# Side-chain swaps in a nanobody against a CdiA tRNase domain

A tryptophan just past the end of a strand was the landmark of this site on the CdiA C-terminal tRNA nuclease domain-containing protein from Gammaproteobacteria. The binder was a 121-residue nanobody (VHH). All structures and changes in binding described here came from computation, not experiment.

Target: MSAFVSGDLGEVRKKLRAAKGGDLSTIGEIEAAKAHKHAGINVHFRKAAGDIGIANTRTSDFWVGGLCGSGTGGKMVEVFTPQTDSVRRIVGTLASKLPQADRFVLVLSYTHLDIQDVAQILPRINHVPGIPRIAQEITVVKNERIIGRLEWGTIGIMGD

Starting nanobody: QVQLQESGGGLVQPGGSLRLSCAASGRTSSTSTVSWFRQAPGKEREFVAVASWSNGSTFYADSVQGRFTVSRDDAKNTVYLQMNSLKPEDTAVYYCAIFLLTSDGILKLYWGQGTQVTVSS

Numbering ran sequentially along each chain, without an antibody scheme. In the starting model, the binder's CDR3 paired with the target strand at R149 and E151, while CDR1 and CDR2 faced the target helix from I115 to R124. Binder framework residues F37 and W111 met that tryptophan, W152. Each step made swaps in the reference, meaning the best design so far.

## Step 1: S52N + L107R + K108R

Binder S52 grazed target Q116 and Q120. In CDR3, L107 lay against target I115 and L150 and shared backbone hydrogen bonds with R149 and E151, while K108 formed a salt bridge to E151. Following these swaps, the binder was predicted to bind more weakly. No reliable pose emerged, so the cause could not be traced, and the reference stayed.

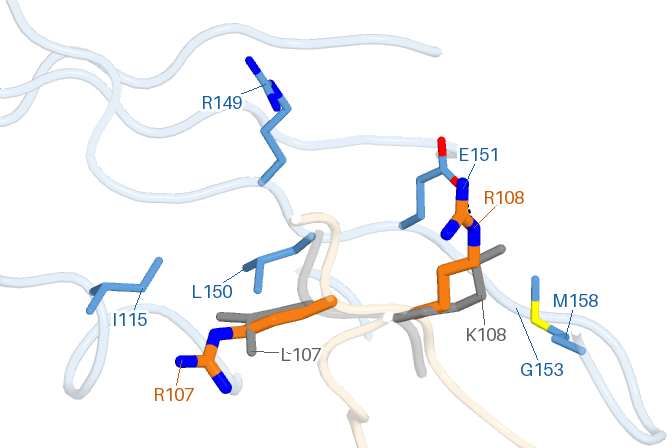
L107R + K108R near target I115, R149, L150 and E151, with old side chains gray, new ones orange and target residues blue. Throughout, dashed lines are the polar contacts of just the one model drawn; the text counts only contacts that most of the models share.

## Step 2: T33D + G105H + L109V

Binder T33 rested on the target helix at A119 and Q120, and G105 brushed R149. L109 touched target W152 and made backbone bonds to E151 and G153. These swaps greatly weakened predicted affinity and were dropped. The pose was uncertain, though a charged aspartate may have suited the nonpolar A119 poorly.

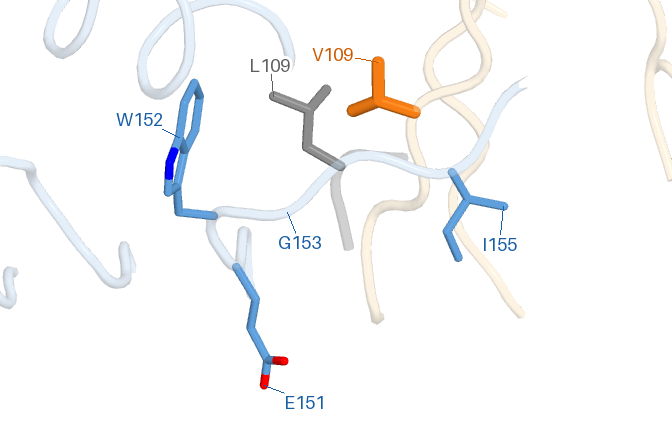
L109V beside target E151, W152 and G153.

## Step 3: S57R + F99L + G105R

Binder F99 sat among target A119, L122, P123 and L150, between helix and strand. S57 and G105 only skimmed target Q120 and R149, respectively. Modeling suggested that the binder lost much affinity, and the swaps were discarded. With no dependable pose, repulsion between the new R105 and target R149 remained just one possibility.

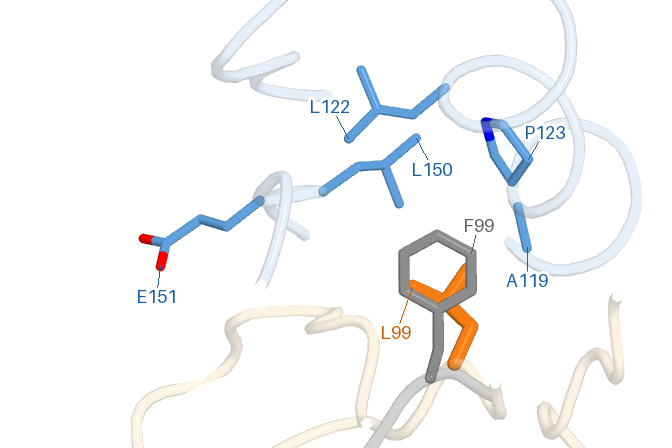
F99L among target A119, L122, P123 and L150.

## Step 4: N55R + L107S

Binder N55, in CDR2, lay at the margin of target D117 and Q120, and L107 covered I115 and L150. With this pair, the binder was predicted to fall below the reference, which was kept. Its placement was unresolved. Serine may have offered too little side chain to cover target L150.

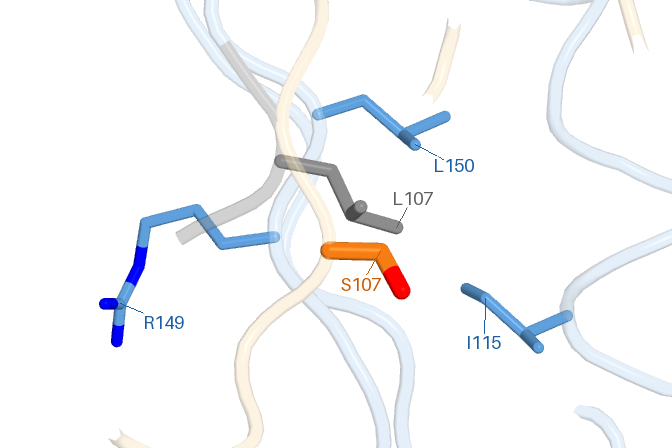
L107S near target I115, R149 and L150.

## Step 5: S54N + F59M + K108S

Binder S54 hydrogen-bonded to the backbone of target Q116, F59 leaned on R124, and K108 paired with E151. The complex bearing these swaps was expected to be far looser, so they were not retained. No trustworthy pose was found, but serine could not have preserved the salt bridge to target E151.

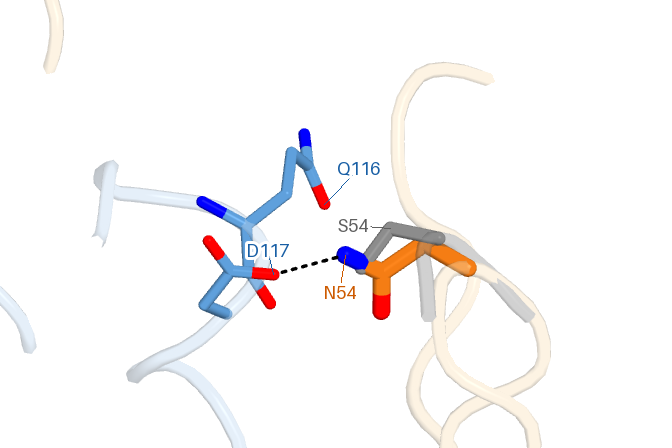
S54N next to target Q116 and D117.

## Step 6: V50I + F99S + I106V

Binder V50 touched target Q120 and R124, F99 occupied the patch around L122 and L150, and I106 lay across R149 and E151. The variant gave a large predicted loss of affinity and was set aside without a settled pose. A small serine might have left the nonpolar patch uncovered, although no swap was isolated.

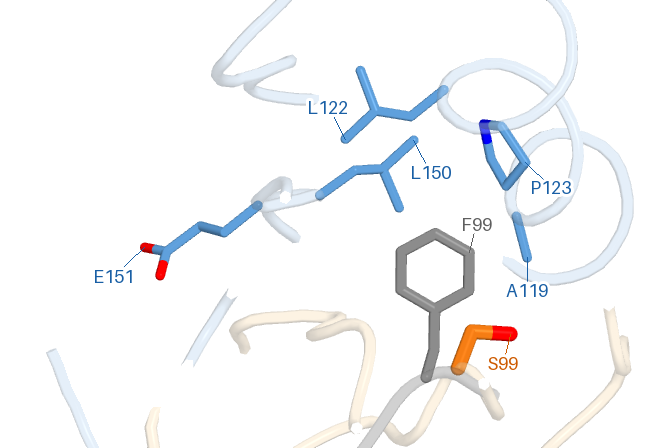
F99S facing target A119, L122, P123 and L150.

## Step 7: S32A + T33Y + S57R

In the binder's CDR1, S32 made a backbone hydrogen bond to target Q116, and T33 met A119 and Q120. CDR2's S57 hardly reached target Q120. Following the swaps, predicted binding was much weaker, and the reference stood. The pose was indeterminate; tyrosine was perhaps too bulky so close to the helix.

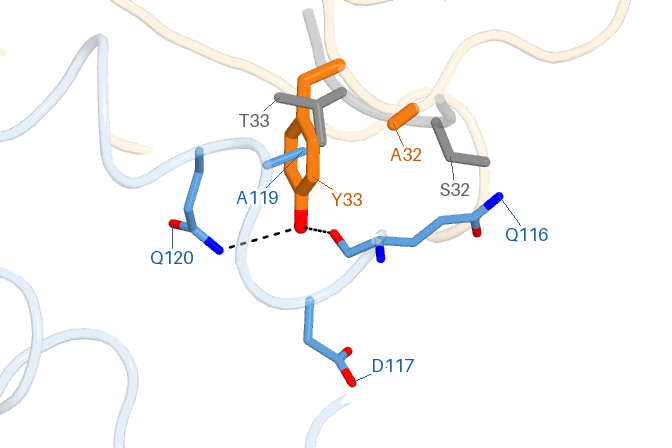
T33Y + S32A by target Q116, A119 and Q120.

## Step 8: T31S + S35R

Binder T31 contacted target A119, and S35 sat against P123. This pair sharply reduced computed affinity and was abandoned. The variant could not be placed reliably. A long, charged arginine plausibly lacked room where a small serine had faced the proline ring.

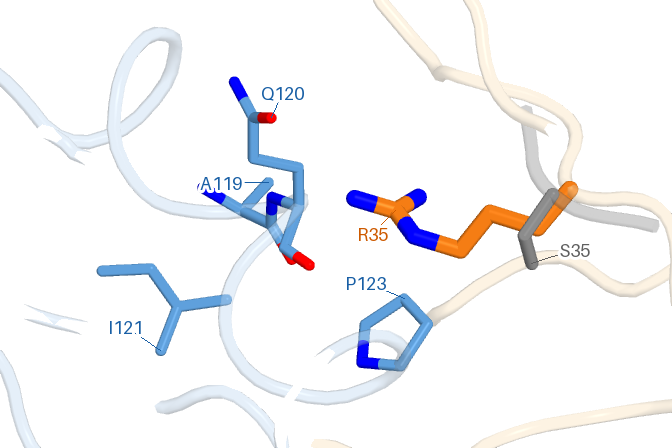
S35R near target A119, Q120 and P123, with the variant laid onto the earlier design's pose.

## Step 9: N55S + G105L

Both binder positions were peripheral, N55 just reaching target D117 and Q120, and G105 just reaching R149. Modeling suggested a large loss of affinity, leaving the starting design as the reference. No convincing pose resulted, and such faint original contacts did not explain the drop.

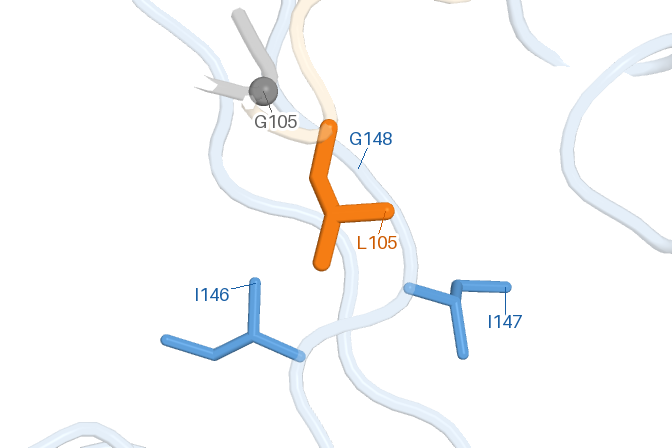
G105L alongside target I146, I147 and G148.

## Step 10: S30G + N55R + I106T

Binder S30 grazed target Q116, N55 brushed D117 and Q120, and I106 rested on R149 and E151. With these swaps, the binder was predicted to surpass the reference, and it took over that role.

Binder R55 formed salt bridges to target D114 and D117, and T106 added a hydrogen bond to R149 while keeping isoleucine's contacts. G30 remained marginal, and S54 lost its bond to the target Q116 backbone. Better charge and polar matching probably helped, though N55R had not been enough alongside L107S in step 4.

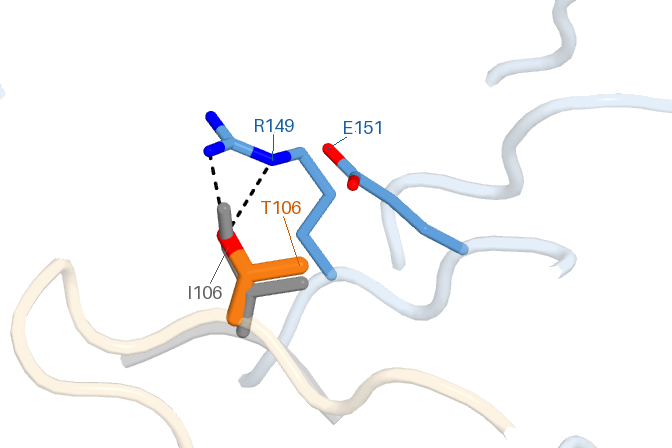
I106T against target R149 and E151.

## Step 11: T33V + G105L

Binder T33 lay on target A119 and Q120, while G105 now had no steady partner. The complex bearing this pair was predicted to be tighter, and the variant became the reference.

Binder V33 kept contact with target A119. L105 reached target I146 and formed a backbone bond with R149, although L107 lost touch with I115. Valine, threonine's nonpolar look-alike, may have suited the alanine, and leucine apparently extended the strand pairing. Since G105L had also been part of step 9's loss, its value may have depended on the accompanying swaps.

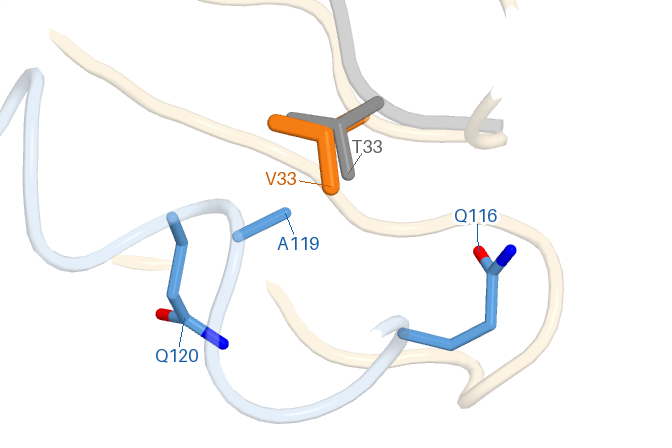
T33V beside target Q116, A119 and Q120.

## Step 12: G30N + S52Q + F59Q

Binder G30 and S52 each skimmed target Q116, and F59 lay against R124. The variant showed a large predicted loss and was not kept.

Binder Q52 hydrogen-bonded to target Q120 and the Q116 backbone and touched D117. Q59 still met target R124, but N30 had no lasting contact and T31 left A119. The new bonds may not have repaid the cost of burying polar groups or of removing an aromatic ring from the arginine.

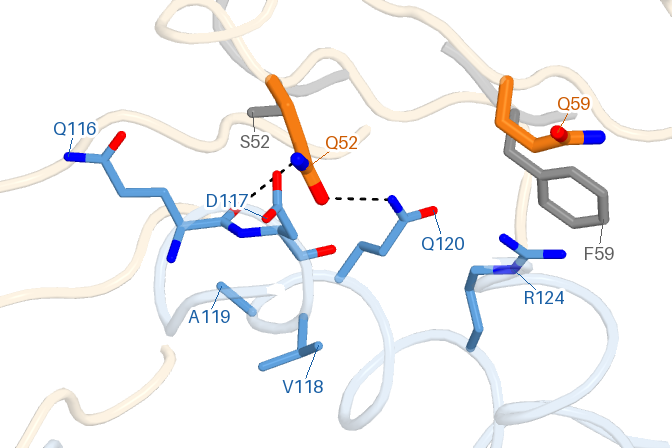
S52Q + F59Q along target Q116, D117, Q120 and R124.

## Step 13: F99Q + K108R

Binder F99 contacted target A119, L122, P123 and L150, while K108 touched G153 and bridged to E151. Following these swaps, the binder was predicted to bind about as strongly as before, so the reference was unchanged.

Binder Q99 touched only target A119, hydrogen-bonding to its backbone, and R108 reproduced lysine's contacts. L109 gained target P123, while T31 lost A119. The new bond and L109's contact may have offset the missing ring, which was apparently not essential here.

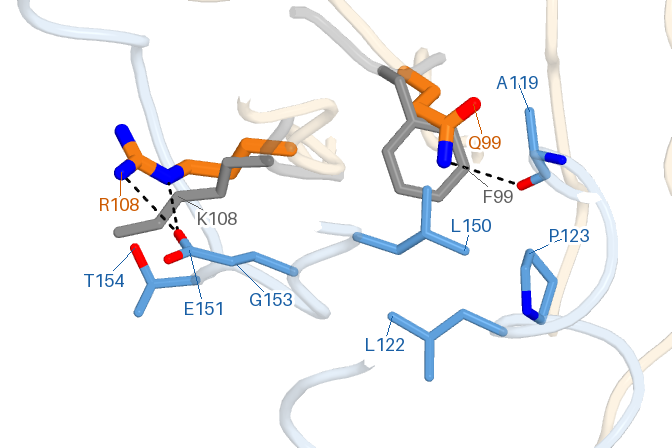
F99Q + K108R with target A119, L122, P123, L150 and E151.

## Step 14: F59E + T106N + K108W

Binder F59 leaned on target R124, T106 touched E151, and K108 held the E151 salt bridge. These swaps weakened predicted affinity substantially and were dropped.

The pose shifted. Binder E59 bridged to target R124 and touched R88, N106 scarcely reached R149, and W108 moved to T154. Binder R55, F99 and L107 gained contacts, but T31, V33 and S35 lost theirs on the helix. Giving up those and the E151 bridge probably outweighed the new charge pair.

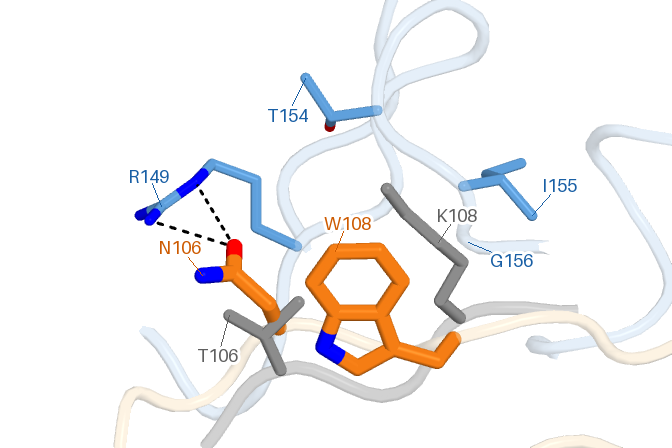
K108W + T106N near target R149, T154 and I155, with the old binder laid onto the new pose.

## Step 15: T31I + S52W + Y110K

Binder T31 touched target Q116 and A119, whereas S52 and Y110 only brushed Q116 and G156, respectively. Modeling suggested that the binder lost a great deal of affinity, and the reference held. No credible pose was obtained. Tryptophan may have crowded the helix, as every larger residue tried at binder position 52 appeared in a predicted loss.

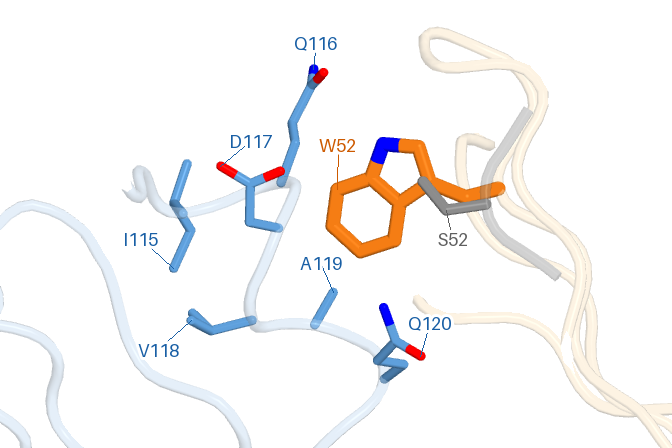
S52W close to target Q116, D117 and Q120.

## Step 16: S57Q + L107R + K108R

Binder S57 barely reached target Q120. L107 touched target L150 and paired through its backbone with R149 and E151, and K108 bridged to E151. With these swaps, the binder was predicted to outperform the reference and replaced it.

Binder Q57 hydrogen-bonded to target Q120, while both arginines kept their predecessors' contacts. Glutamine's extra reach was a plausible source of the gain, and arginine's long stem could presumably stand in for leucine. The same arginine pair had accompanied a loss in step 1, so S52N or the earlier background may have mattered there.

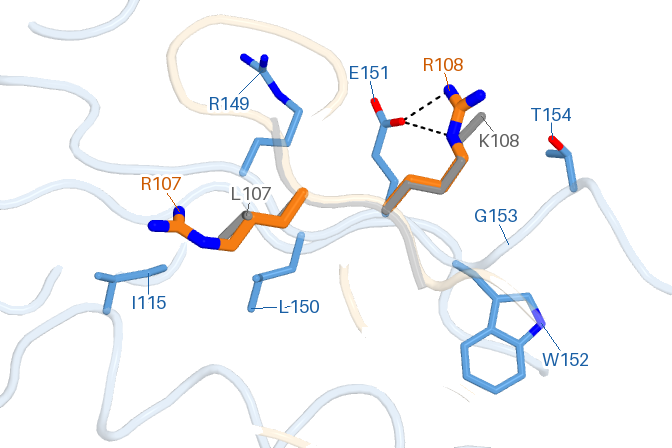
L107R + K108R along target R149, L150, E151 and G153.

## Step 17: S54Q + L109Q

Binder S54 hydrogen-bonded to target Q116, while L109 lay on W152 and made a backbone bond to E151. The complex bearing this pair was expected to be much looser, and the swaps were discarded. The pose was unresolved, but a polar amide may have been a poor substitute for leucine against the tryptophan.

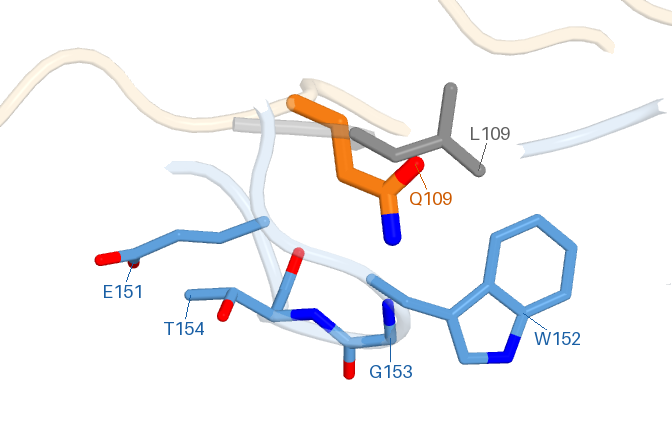
L109Q beside target E151, W152 and G153.

## The resulting design

The best design came from step 16 and carried S30G + T33V + N55R + S57Q + G105L + I106T + L107R + K108R. Its predicted binding was far better than the start's, with a confidently modeled interface.

Final nanobody: QVQLQESGGGLVQPGGSLRLSCAASGRTSGTSVVSWFRQAPGKEREFVAVASWSRGQTFYADSVQGRFTVSRDDAKNTVYLQMNSLKPEDTAVYYCAIFLLTSDLTRRLYWGQGTQVTVSS

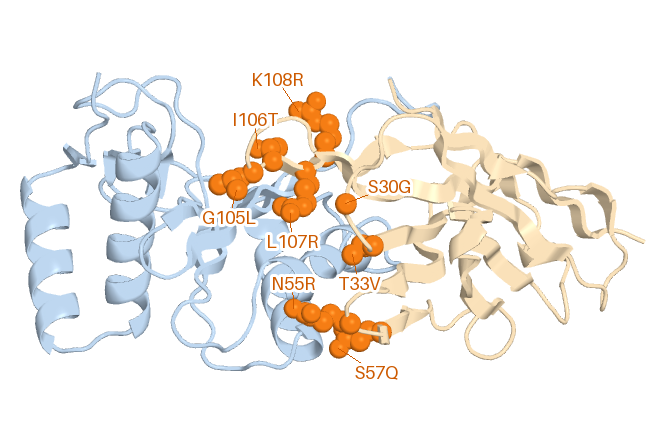
The whole final complex, with the target pale blue, the binder pale orange and side chains differing from the start as orange spheres.

## What the target wanted

Along the target strand, the predictions favored backbone pairing of binder positions 105, 107 and 109 with R149 and E151. The preferred side chains were threonine at 106 for target R149, lysine or arginine at 108 for E151, and leucine at 109 for W152. Binder F37 and W111 also covered that tryptophan, and R45 and F47 engaged target H127, though none of these four was varied.

Along the helix, the predictions favored compact binder residues at 33 and 35 against target A119 and P123, arginine at 55 for D114 and D117, and hydrogen-bonding S54 and Q57 for Q116 and Q120. Binder F59 covered target R124, and F99 spanned the nonpolar patch, where glutamine was also tolerated.

The changes to avoid, by these predictions, were bulk or charge at binder 33 and 35, larger residues at 52 and 54, loss of the positive charge at 108, and replacement of F59 or L109. Because swaps always came in groups, each preference remained an inference.